Side-chain swaps in a nanobody modeled against Ecp2

The target was an Ecp2 effector protein domain-containing protein from sordariomyceta.

Target sequence: MQFWALLTAVMATVVSAFPLEAAEDTGVTFYEHVNFAGYHYTIPSINRCWPMPQTISQKVSSVRFSRSGVSCAVFRNRSCLPPVLYAGIRETIRDLHLIGIGDEVGSVFCSGINRDDALNEEWLDGWL

Starting nanobody, numbered sequentially: EVQLVESGGGLVQAGGSLRLSCVASGISLKNSLVAWYRQPPGNERDWVATIFGDDTNYADSVKGRFTVSRDNAKNTLYLQMNSLEPEDTATYYCWDLIRDIWGQGTLVTVSS

Modelled complex:
């Protein structure tokens, strides 16, 4: 009687079947306040433009990288259009005001920068 | 290591055309965010054009005259410059915005 709607809900057993949603957490998270506080947004994937959610657009004050091998360019507009606000962000920054871009980020484009892009693998390493 | 190398600059008369190339090594330009900038003598670098994926954007001063394109098989970015004017005189650079890597530049001189 229960149907297989559970084919959709039960990831409780976790990795029962390969979930359709790949775990492509980029490890790049933008925060409303300095020191990783307030509302936050982890970008869903690399190699495309992601606008900041309205909740933190133009409020972003810190960024956390939970893995290496990813570099980002950020823009004031929401469409990753020049001029670039800051290029080559590749490490955690606790206070974006210290590099002159606090409260200015409206969009981001990230990509892999090292030889092999092991985004998911490095994510696991970052947690270990 | 990662390298961007521009070429194709030179002396050209106003109204003429040039095509610049930016050859990348150590990275793939496919799916990168790459731009052309130029630095006129004695001035700051100015944005010219950007390409990522199939999306291109141009500074107002070059729209309709310049075209950016990419050849993924050659890992090369191009800037086709038509109807050149003396104000286009500059050193032209390609820039990978994601990795913050610049080429060394190629000089374009447009004579009147």
């Amino acid at each position: 009687m229960q149907f297989w709607a559970l084919l959709t809900a039960v990831m409780a057993t976790v990795v029962s079947a390969f979930p359709l949603e790949a775990a492509e957490d980029t490890g790049v998270t933008f925060y409303e306040h300095v020191n990783f506080a307030g509302y936050h947004y982890t970008i869903p994937s690399i190699n495309r433009c992601w606008p900041m959610p309205q909740t933190i657009s133009q409020k972003v004050s810190s960024v956390r990288f939970s893995r290496s091998g990813v570099s980002c360019a950020v823009f004031r507009n929401r469409s990753c259009l020049p001029p670039v606000l800051y290029a080559g962000i590749r490490e955690t920054i606790r206070d974006l005001h210290l590099i002159g871009i606090g409260d200015e980020v409206g969009s981001v484009f990230c990509s892999g920068i090292n030889r092999d892009d092991a985004l998911n693998e490095e994510w696991l390493d970052g947690w270990l | 290591e990662v390298q961007l190398v521009e070429s194709g600059g030179g002396l050209v008369q106003a109204g003429g055309s040039l095509r610049l190339s930016c050859v990348a090594s150590g990275i793939s330009l496919k799916n990168s965010l790459v731009a052309w900038y130029r630095q006129p003598p004695g001035n700051e670098r100015d944005w010219v054009a950007t390409i990522f994926g199939d999306d291109t954007n141009y500074a107002d001063s070059v729209k309709g005259r310049f075209t950016v394109s990419r050849d993924n098989a050659k890992n090369t970015l191009y800037l086709q410059m038509n109807s050149l004017e003396p104000e286009d005189t500059a050193t032209y650079y390609c820039w990978d915005l994601i990795r913050d890597i610049w080429g060394q530049g190629t000089l374009v001189t447009v004579s009147s």

All structures and changes in binding described here were predicted by computation, not measured.

The first variant made the swap F52S in the binder's CDR2. The starting design had no reliable pose, so no contacts could be assigned to F52. Carrying F52S, the modeled complex appeared far more stable, and this became the working design. S52 only grazed target F109, so the gain probably came from removing an ill-fitting aromatic ring.

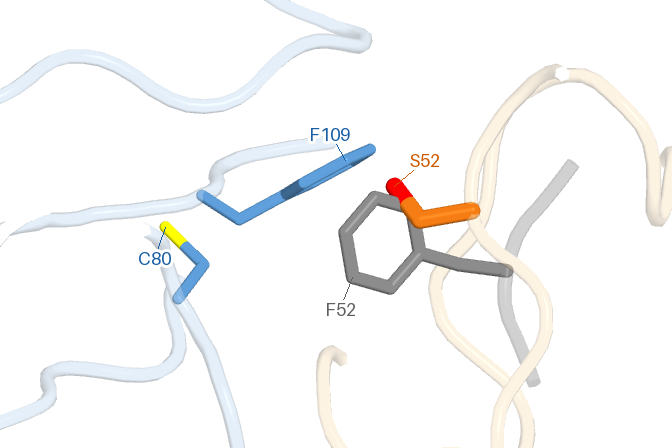
F52S near target C80 and F109, with the old side chain gray, the new one orange and target residues blue. These views use one predicted model apiece and draw its polar contacts as dashes; the text goes by what most predictions agree on, which may be fewer bonds.

R99I replaced a CDR3 arginine that packed against target I113 and hydrogen-bonded to target R90, S111, G112 and I113. When R99I was modeled, stability was essentially unaffected, and R99 stayed. Isoleucine kept the packing and the backbone bond to R90, suggesting that the other bonds were dispensable.

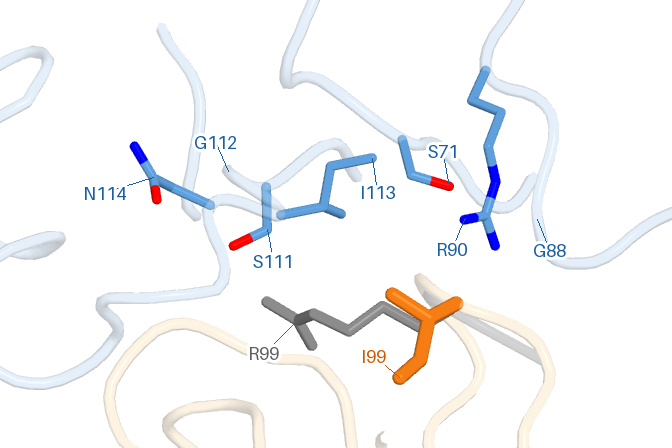
R99I with target S71, R90, S111, G112 and I113.

N31I/S52D altered N31 in CDR1, which lay against target N47 and bonded through the backbone to target S111, together with the lightly engaged S52. Predicted binding ended up about the same, and neither swap was kept. I31 still met N47 but lost the bond, while D52 merely brushed target C49 and F109.

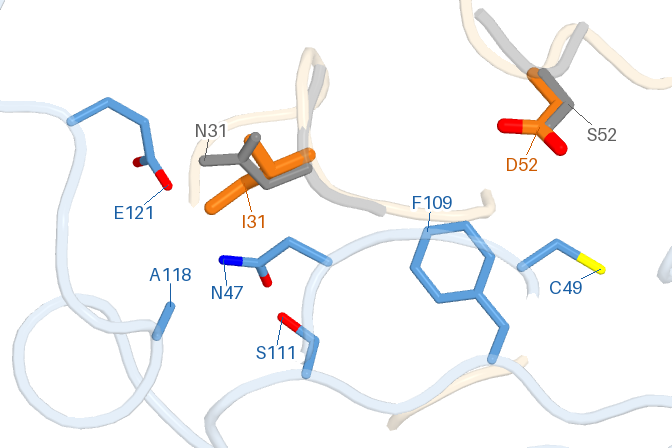
N31I/S52D with target N47, C49, F109 and S111.

I98R changed a CDR3 residue that packed against target S71, F109, C110 and S111, with a backbone hydrogen bond to S71. Introducing it sharply lowered predicted affinity, and I98 was retained. No reliable pose remained. A long, charged side chain probably could not fit against this uncharged stretch of strands.

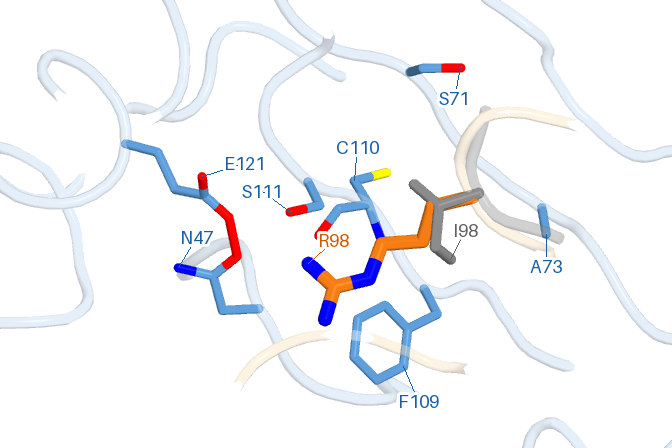
I98R laid onto the earlier design's pose, with target S71, A73, F109, C110 and S111.

G26Y replaced a CDR1 glycine whose backbone bonded to that of target R115. With tyrosine there, the modeled complex appeared about as stable as the working design, which was left unchanged. The pose shifted and Y26 rested on target L128, perhaps trading the old contact for a comparable one.

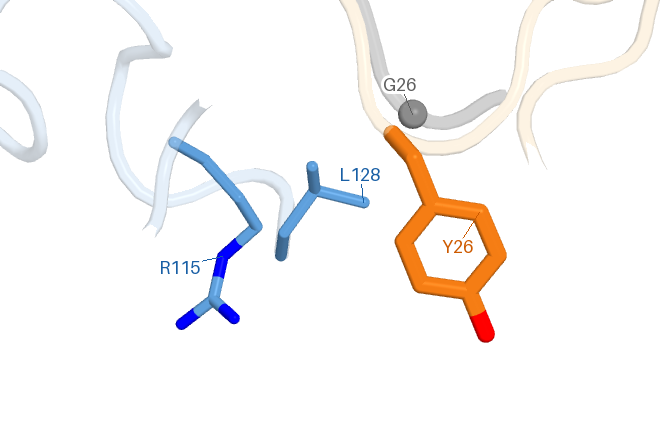
G26Y with target R115 and L128.

N31D put a charge on the residue that met target N47 and S111. When it was modeled, the complex was largely unaffected, and the swap was set aside. Aspartate, close to asparagine in shape, preserved both the packing and the backbone bond.

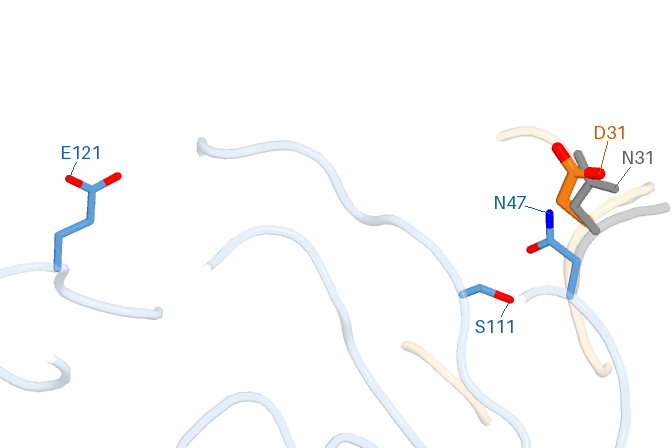
N31D with target N47, S111 and E121.

I98V shortened the side chain seated against target S71, F109, C110 and S111. The result was improved predicted binding, and the variant became the working design. V98 kept the same contacts, while binder R99 lost its bond to S111. The contacts did not explain the gain, though a smaller branched residue may have fitted a tight site more easily.

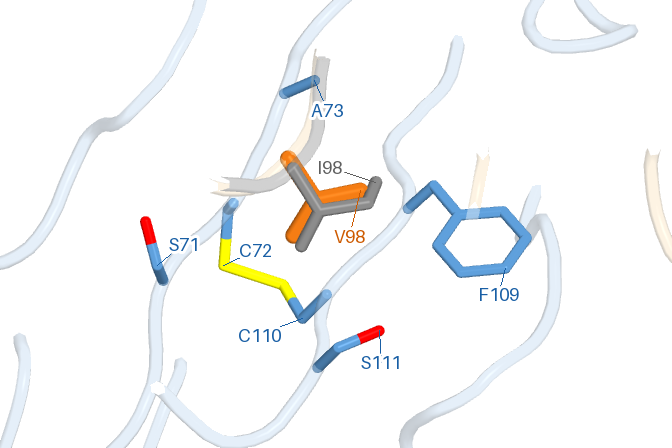
I98V with target S71, C72, A73, F109, C110 and S111.

L33F enlarged a CDR1 residue that packed against target F75 and F109. Introducing it lowered predicted affinity, so L33 stayed. F33 kept both partners and reached target C80, but binder L97 lost its packing on target V84 and its backbone bond to target G88. The ring may have pushed CDR3 out of position.

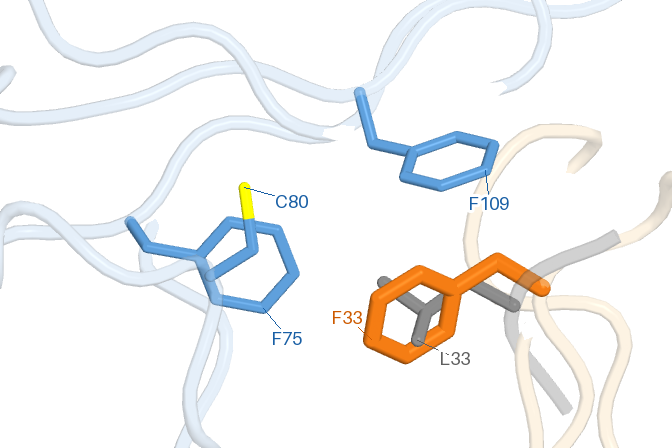
L33F with target F75, C80 and F109.

N31T changed a residue that now packed against and hydrogen-bonded to target E122, besides meeting N47 and S111. Carrying threonine, the modeled complex appeared about as stable as before, and N31 was kept. Only the E122 contacts disappeared, suggesting that they contributed little.

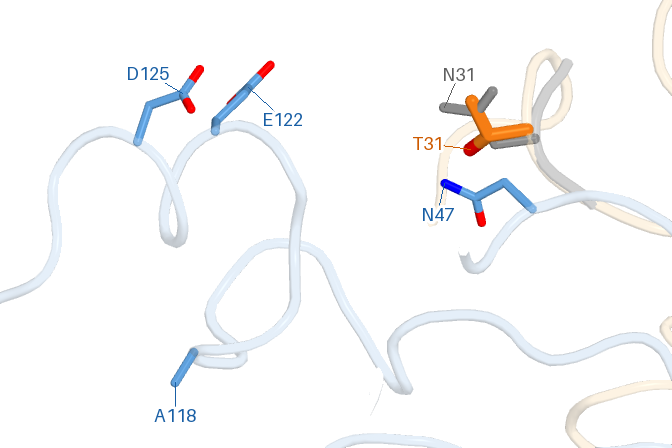
N31T with target N47, A118 and E122.

T50A/V98H combined a swap in CDR2, where T50 grazed target P82, with one at the valine packed against target S71 and F109 through S111. When the pair was modeled, the complex was strongly destabilized, and both swaps were dropped. No dependable pose emerged. By analogy with I98R, the bulky, polar histidine was the likelier cause, although neither swap was tested alone.

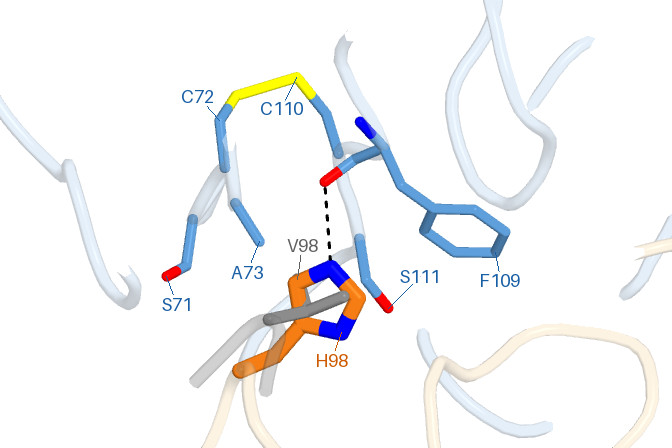
V98H with target S71, A73, F109, C110 and S111.

L97M/R99E changed CDR3 on both sides of V98. L97 packed against target F75 and V84 and bonded to the target G88 backbone, while R99 engaged target R90, G112 and I113. The outcome was much poorer predicted binding, and the working design stood. M97 retained only F75. E99 lost the bonds to G112 and I113 but formed salt bridges with target R90 and R115. These evidently did not compensate for the disruption, which could not be assigned to either swap.

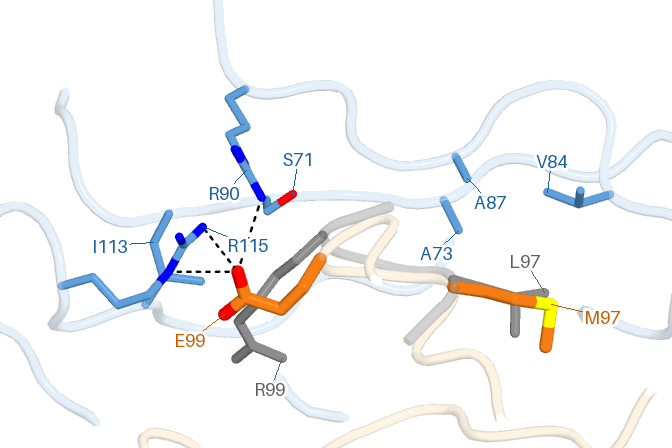
L97M/R99E with target V84, A87, R90, I113 and R115.

N31Y/D100V replaced the asparagine beside target N47, S111 and E122, and a CDR3 aspartate resting on target A87. Introducing both left predicted affinity about level, and neither was adopted. Y31 lost its hydrogen bonds and packed against target N47, E121 and L124, while V100 stayed on A87. Binder V98 gained target A73, but binder W95 lost target V84 and A87, and binder L97 lost target F75. Gains and losses may have cancelled.

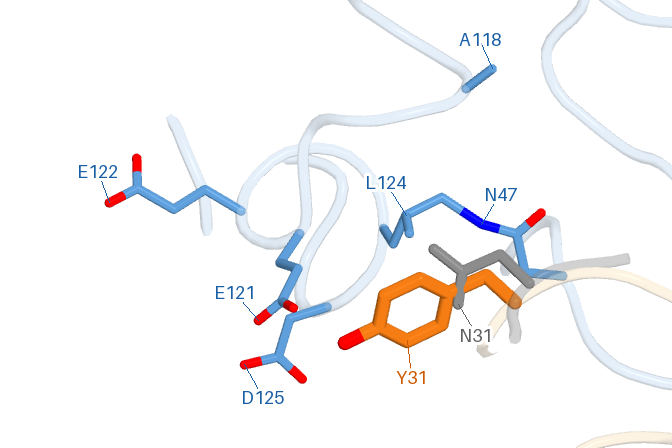
N31Y with target N47, E121, E122 and L124.

S52M/L97I changed the serine grazing target F109 and the leucine contacting target F75, V84 and G88. Carrying both, the modeled complex appeared more stable, and the variant became the working design. M52 packed against target C49 and F109, whereas I97 kept only V84. Flexible methionine may have filled a hydrophobic space that rigid phenylalanine could not, but the swaps were not separated.

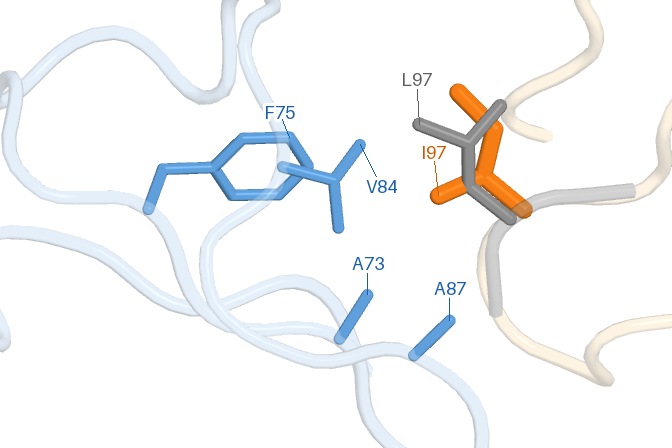
L97I with target A73, F75, V84 and A87.

G26D added an acidic side chain where the binder's backbone bonded to target R115. When it was modeled, stability barely changed, and glycine stayed. D26 kept that bond and added a salt bridge to R115, possibly offset by the loss of binder I27's backbone bond to the same arginine.

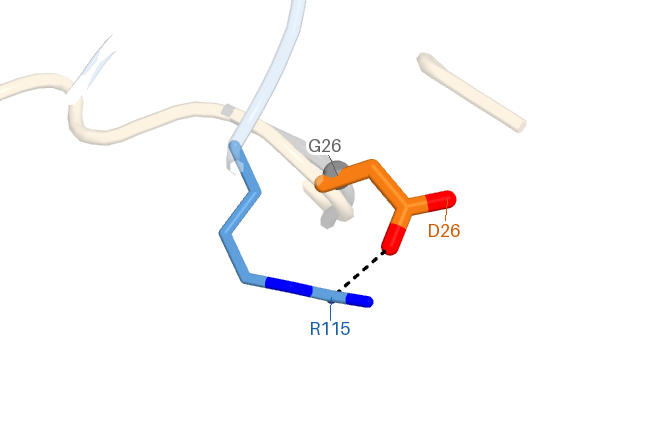
G26D with target R115.

S28P replaced a CDR1 serine in slight contact with target R115. Predicted binding came out about the same, and the swap was not retained. P28 packed against target W127, perhaps balancing the bonds lost between binder I27 and target R115 and between binder R99 and target I113.

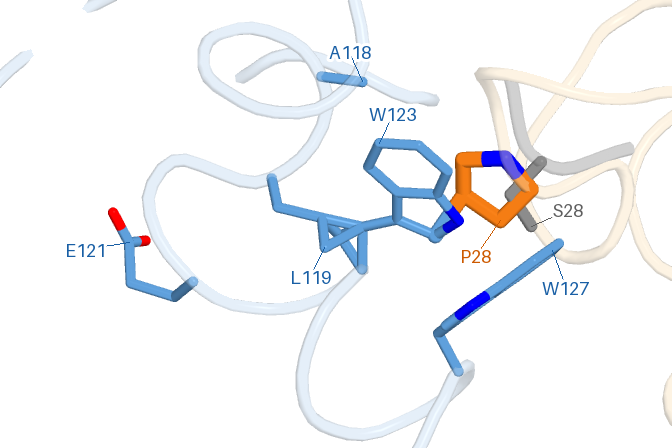
S28P with target L119, W123 and W127.

N31G removed the side chain resting on target N47. Introducing it left predicted affinity essentially intact, and the working design was unchanged. G31 only skimmed target N47 and F109, and binder R99 lost its bond to target I113. Position 31 again seemed to matter little.

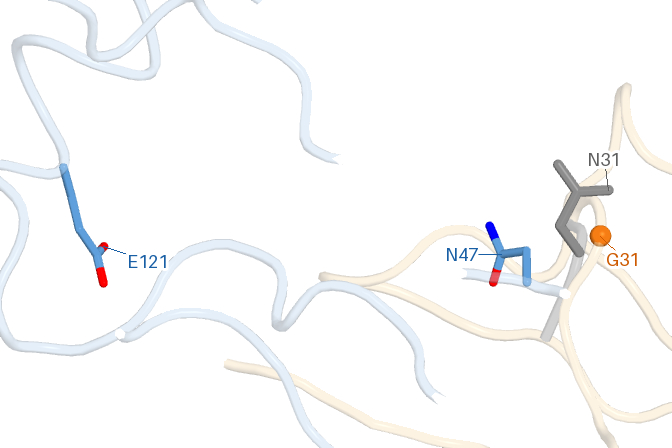
N31G with target N47 and E121.

The best design overall carried F52M/L97I/I98V relative to the start. It had a confidently modeled interface and far better predicted binding.

Final sequence: EVQLVESGGGLVQAGGSLRLSCVASGISLKNSLVAWYRQPPGNERDWVATIMGDDTNYADSVKGRFTVSRDNAKNTLYLQMNSLEPEDTATYYCWDIVRDIWGQGTLVTVSS

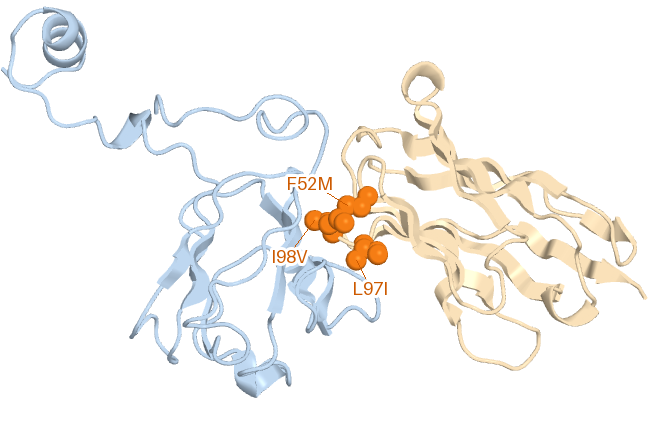
The final complex, with the target pale blue, the binder pale orange and side chains differing from the start as orange spheres.

The predictions favored a hydrophobic center of carefully sized side chains. Binder position 98, against target S71, C72 and F109 through S111, preferred small, branched valine to isoleucine. Position 33 preferred leucine against target F75 and F109. Methionine at 52, against target C49 and F109, was favored together with isoleucine at 97, against target V84. Around these, binder W95 packed against target V84 and A87, and backbone hydrogen bonds tied binder 98 and 99 to target S71, G88 and R90.

The predictions argued against phenylalanine at 33 or 52, arginine and probably histidine at 98, and the pairing of M97 with E99. Binder positions 26, 28 and 31 tolerated the swaps tried without benefiting, and no variant that added salt bridges to the target's arginines improved predicted binding.